The target is a DUF3551 domain-containing protein from Betaproteobacteria, possibly a single domain of it.

Target sequence: MNSSIKNRQAFLSCFYTFIRFFKRMGFVWFVWILSFNISFANSSNCYAIKNTDAKNFCLAISQQQASYCYSIRESDDKNMCLAQVKKQKSSCYSIKSSDQKNQCLALVP

Starting nanobody, numbered sequentially along the chain: QVQLQESGGGLVQPGGSLRLSCAASGTIFALFWMGWYRQAPGKERELVASIFLGENTYYAESVEGRFTISRDNVKNTLYLQMNSLKPEDTAMYYCRDRLYKSWGQGTQVTVSS

All structures and outcomes described here are computational predictions, and none has been confirmed by experiment.

The first variant, F29N+L99M+Y100R, is predicted to be neutral. The starting design has no reliable placement on the target, so there are no old contacts to compare. In the variant, M99 of CDR3 rests against target A54 and F57, while N29 and R100 only graze the surface. The starting design remains the current lead.

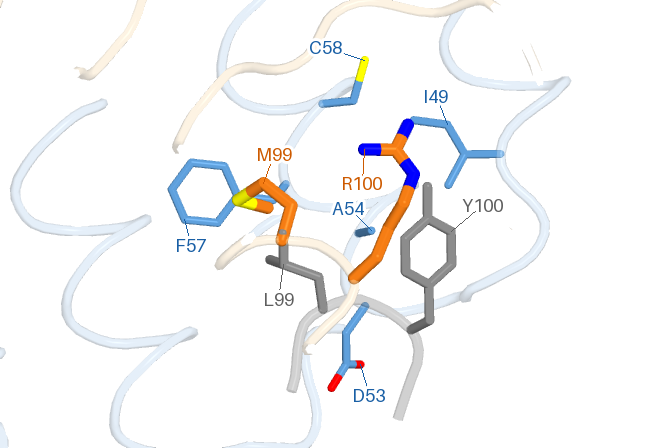
L99M and Y100R beside target I49, D53, A54, F57 and C58, with old side chains in gray, new ones in orange and target residues in blue. Throughout, dashed lines are the polar contacts of just the one model drawn; the description keeps to bonds found in a majority of the models.

F32L, in CDR1, also leaves the prediction essentially unchanged. The leucine lies against target C58, but this nonpolar contact brings no clear advantage, and the swap is set aside.

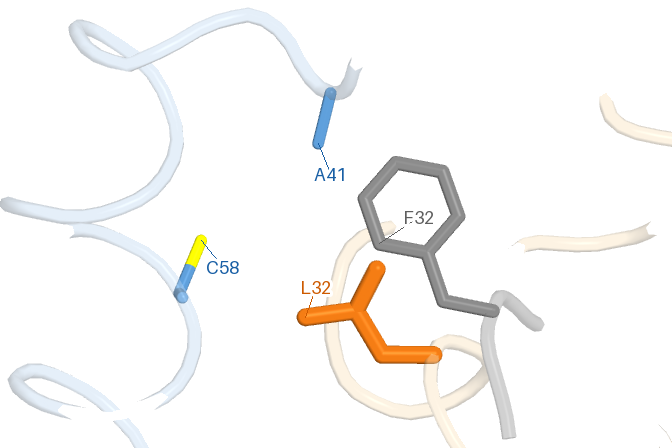
F32L with target A41 and C58.

W33H is predicted to be deleterious. It replaces a broad indole in CDR1 with a smaller, more polar ring. Neither version docks convincingly, so lost nonpolar surface is only a possible explanation.

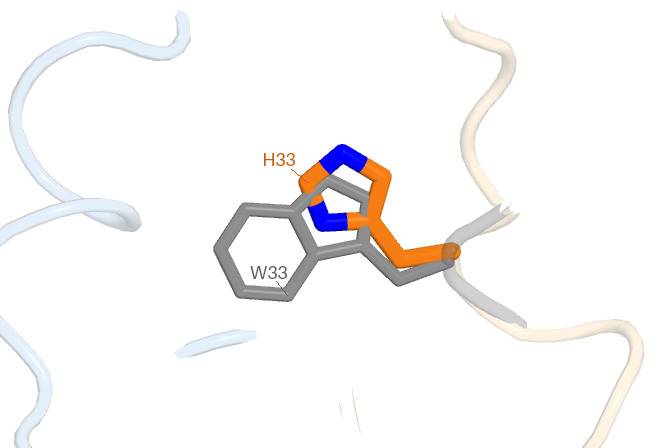
W33H, with the old binder laid onto the new pose and no target residue close enough to draw.

F29Y makes no appreciable difference to the prediction. Adding a hydroxyl to this CDR1 ring leaves the binding mode unresolved.

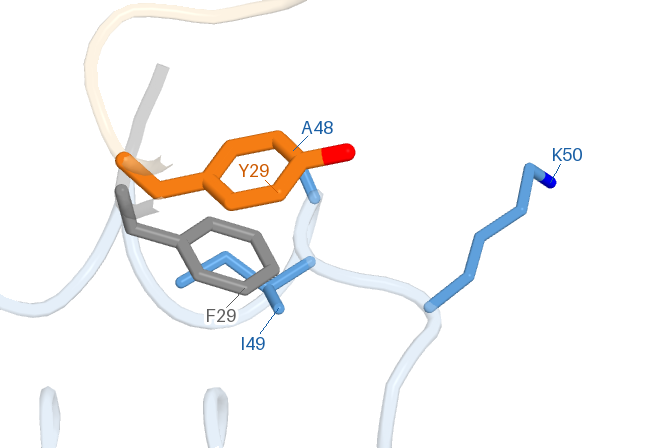
F29Y near target A48, I49 and K50, with the old binder laid onto the new pose.

S50A, in CDR2, comes out behind in the prediction. The swap removes a hydroxyl that could form a hydrogen bond, although no partner can be assigned while the placement is uncertain.

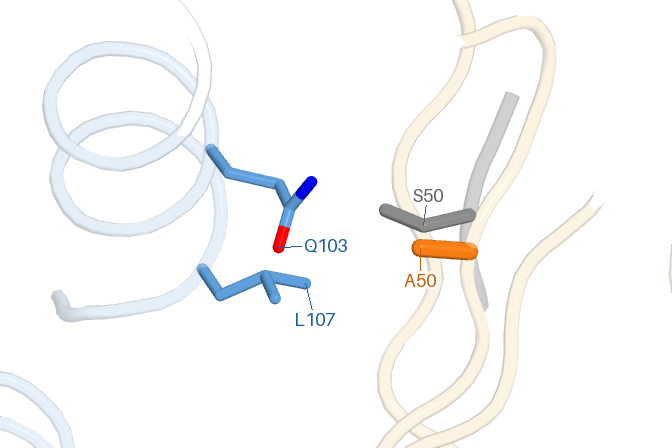
S50A with target Q103 and L107.

S50H is likewise predicted to weaken binding, again without a dependable pose. Since both removing the hydroxyl and substituting a larger polar ring fare poorly, the position may need a side chain that is at once small and polar.

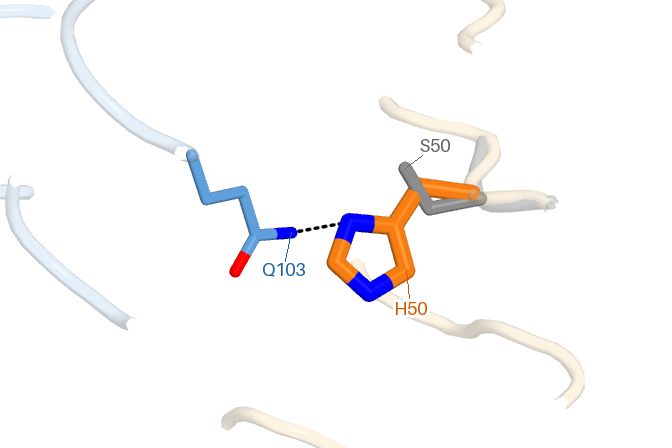
S50H near target Q103, with the old binder laid onto the new pose.

For L99I the predicted effect is neutral. Moving the branch point of this CDR3 side chain preserves its size and hydrophobicity, and the docking stays uncertain.

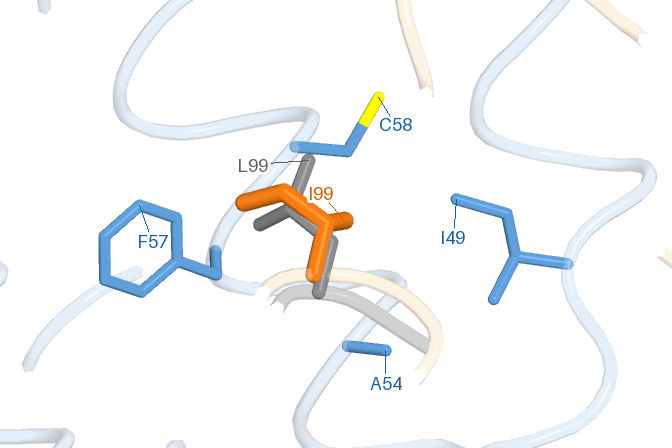
L99I with target I49, A54, F57 and C58.

F29W+Y58F+L99K is predicted to be deleterious. The variant enlarges a ring in CDR1, removes a hydroxyl in CDR2 and adds a charge to CDR3. With no trustworthy contacts on either side of the comparison, the cause cannot be located.

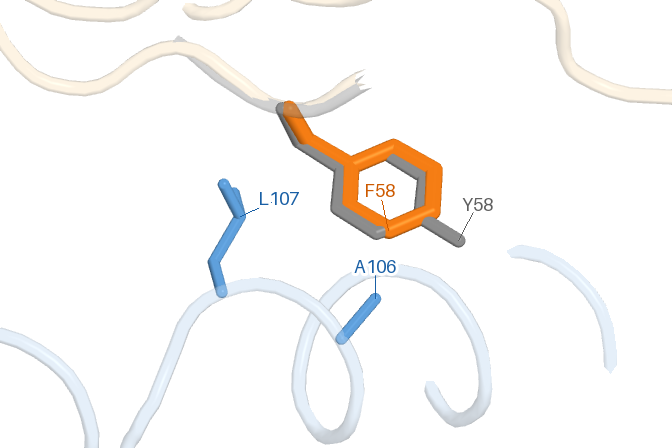
Y58F near target A106 and L107, with the old binder laid onto the new pose.

F29P comes out level with the current lead in the prediction, and its placement is no clearer. Proline and tyrosine are very different, yet both are tolerated, which suggests that binder position 29 contributes little in this background.

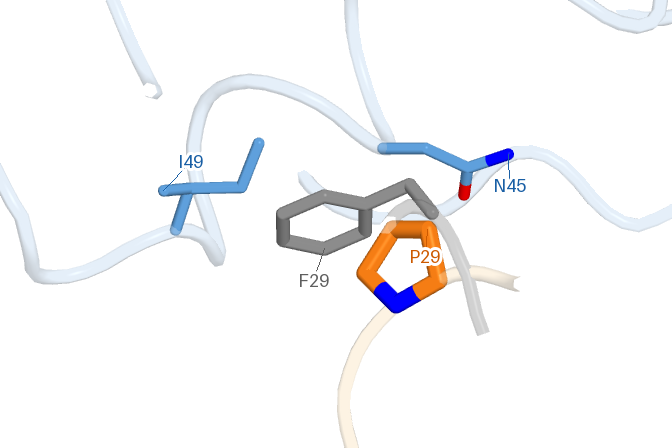
F29P near target N45 and I49, with the old binder laid onto the new pose.

F52L, in CDR2, is predicted to strengthen binding. The nanobody now adopts a defined pose, with L52 nestled against target F57 and Q84, both on helices. Leucine keeps the hydrophobic character of phenylalanine with less bulk, which plausibly lets the loop settle between them. This variant becomes the current lead.

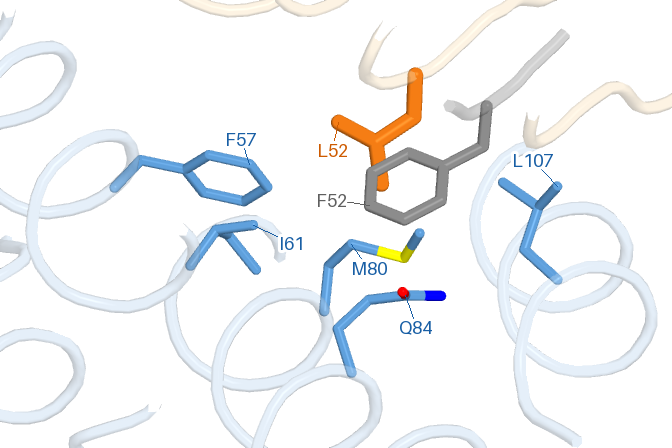
F52L with target F57, I61, M80, Q84 and L107.

F29I+T57I+Y58H comes out far behind in the prediction, and the defined pose is lost. In the current lead, binder F29 touches target N45, binder T57 brushes L107, and binder Y58 lies across Q103, A106 and L107. Histidine may cover that helical surface less well than tyrosine, but the three swaps cannot be separated, and none is kept.

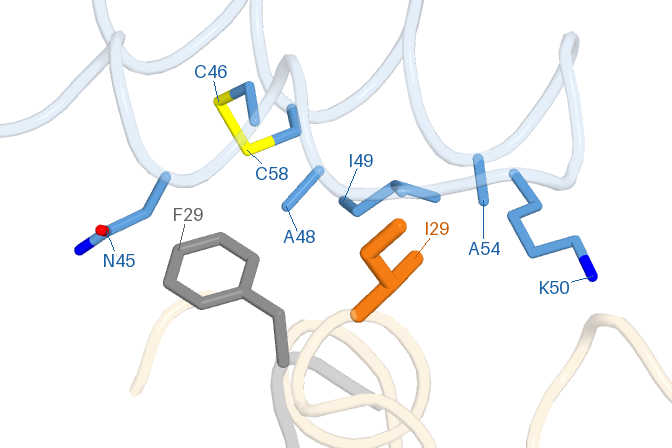
F29I near target N45, I49, K50 and A54, with the variant laid onto the earlier design's pose.

I28D+N56K+R98F is predicted to be strongly beneficial. In CDR1, I28 has no consistent partner, whereas D28 forms a salt bridge with target K50. In CDR2, N56 only skims target Q84 and L107, whereas the longer K56 hydrogen-bonds to Q84. In CDR3, R98 gives up hydrogen bonds to target Q100 and Q103, and F98 lies against Q103 instead.

The pose also shifts: binder A30 and F32 meet target I49, binder Y58 reaches N102, and binder F29 leaves N45. New polar anchors and closer nonpolar contact could both contribute, so the credit belongs to the set. All three swaps enter the current lead.

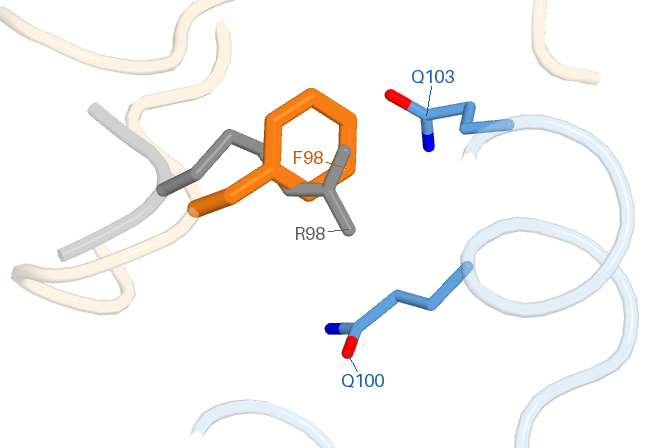
R98F with target Q100 and Q103.

W33V is predicted to weaken binding severely. In the current lead, the tryptophan spreads over target M80, Q100 and Q103 and hydrogen-bonds to Q103. Valine has neither the reach nor a donor group, and the nanobody can no longer be placed reliably. Together with the histidine result, this points to a need for the full indole, which combines a broad face with a polar NH.

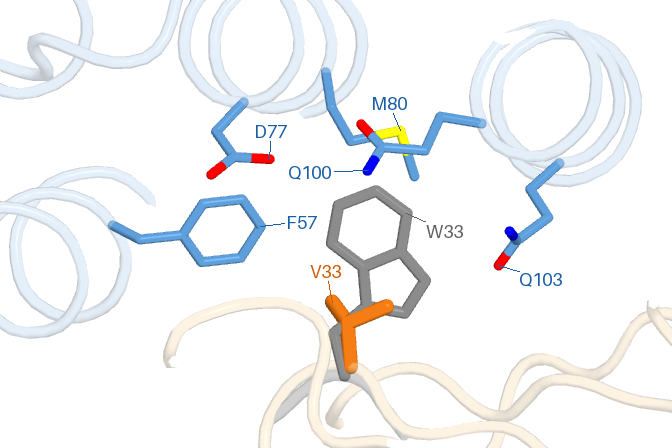
W33V near target F57, D77, M80, Q100 and Q103, with the variant laid onto the earlier design's pose.

The reversion L52F comes out behind in the prediction. Phenylalanine keeps the leucine's contacts with target F57, Q84 and L107 and adds I61, but the pose moves. Binder D28 loses its packing against K50, and A30 and F32 leave I49, while binder F29 picks up N45 and I49 and F32 meets target F57. The larger ring seems to gain local contact at the expense of how CDR1 sits, and leucine is retained.

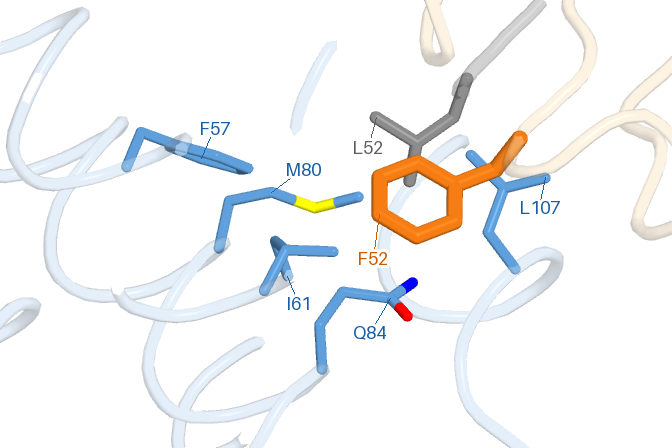
L52F with target F57, I61, M80, Q84 and L107.

F32L, made on the current lead, is predicted to be beneficial. The phenylalanine contacts target I49 and C58, whereas the leucine contacts A54 and C58, trading a loop residue for a helical one. A compact aliphatic side chain may fit this nonpolar stretch of helix better. The same swap is neutral in the starting design, so its value probably depends on the other swaps first establishing the pose. It is carried forward.

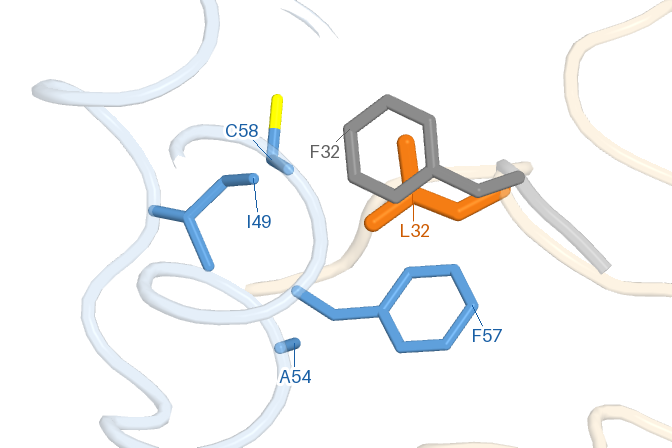
F32L with target I49, A54, F57 and C58.

K101N, in CDR3, has a neutral predicted effect. The lysine's salt bridge with target D77 disappears, and asparagine finds no lasting partner. Elsewhere, binder F98 gains contact with target Q100 and binder L32 loses A54. The salt bridge appears dispensable, perhaps because water competes for such charged groups, but the current lead keeps K101.

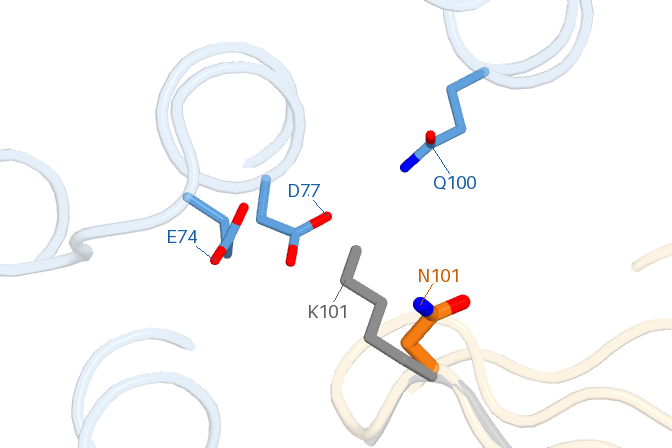
K101N with target E74, D77 and Q100.

L52V+E55D+F98D is predicted to be strongly deleterious. The shorter V52 still touches target F57 and L107 but no longer reaches Q84, and binder position 55 makes no stable contact with either acid. D98 replaces the aromatic contact at target Q103 with a hydrogen bond. Binder S50 and Y58 gain contact with Q103 and L107 respectively, while framework Y37 loses its hydrogen bond to target D99. Reduced nonpolar coverage and a new acid on the face that meets target D99 are both plausible causes, though neither is isolated. The variant is discarded.

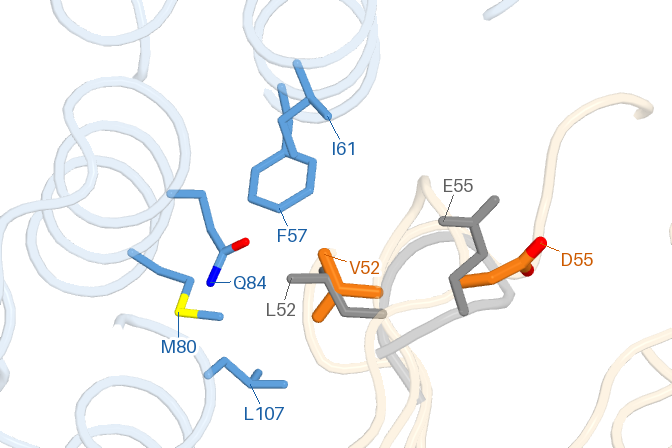
L52V and E55D with target F57, I61, M80, Q84 and L107.

L32I+S50T+L99F comes out behind in the prediction. Each new side chain keeps the old contacts and extends them. I32 adds target I49 and F57 to A54 and C58, T50 preserves the hydrogen bond to Q103 and also presses against it, and F99 adds D53 to A54, F57 and D77. However, binder F98 loses Q103 and binder Y100 loses A54. The added bulk and altered branching may displace neighbors that already fit well, and the current lead stands.

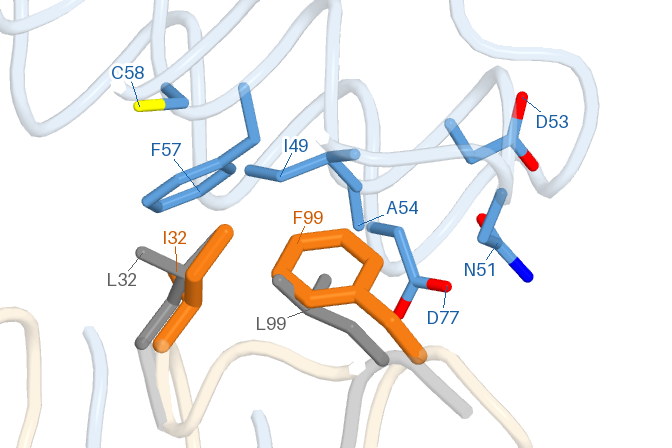
L99F and L32I with target I49, N51, D53, A54, F57, C58 and D77.

The best design overall is therefore I28D+F32L+F52L+N56K+R98F. It comes out far ahead of the start in the prediction and has a confidently modelled interface.

Final sequence: QVQLQESGGGLVQPGGSLRLSCAASGTDFALLWMGWYRQAPGKERELVASILLGEKTYYAESVEGRFTISRDNVKNTLYLQMNSLKPEDTAMYYCRDFLYKSWGQGTQVTVSS

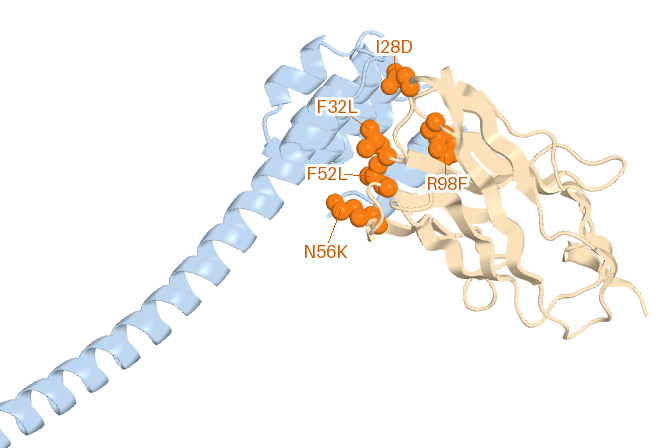
The final complex, with the target in pale blue, the binder in pale orange and the side chains that differ from the start as orange spheres.

Against this target, the predictions favor medium-sized aliphatic side chains along the helix bearing A54, F57, C58 and I61. Binder L32 covers A54 and C58, L99 covers A54 and F57, L53 meets I61, and L52 bridges F57, Q84 and L107. Leucine is preferred to phenylalanine at position 52 and, once the pose is established, at position 32. Around target Q103, the predictions favor the large aromatic W33 and the small polar S50, both of which hydrogen-bond to it. Binder Y58 and F98 and framework L47 surround the same residue, although their individual contributions are untested.

Polar contacts complete the modelled interface. In the final design, binder D28 lies against target K50 and hydrogen-bonds to the backbone of K50 and N51, with A30 and Y100 touching the neighboring surface. Binder K56 hydrogen-bonds to target Q84 and Y37 to target D99, while the pairing of binder K101 with D77 appears optional.

The predictions argue against shrinking W33, replacing S50 or restoring a ring at position 52. More tentatively, because the evidence comes from combined swaps, they disfavor replacing Y58, shortening L52 or putting an acid at position 98. They favor side chains that fit without displacing their neighbors over those that simply touch more of the target.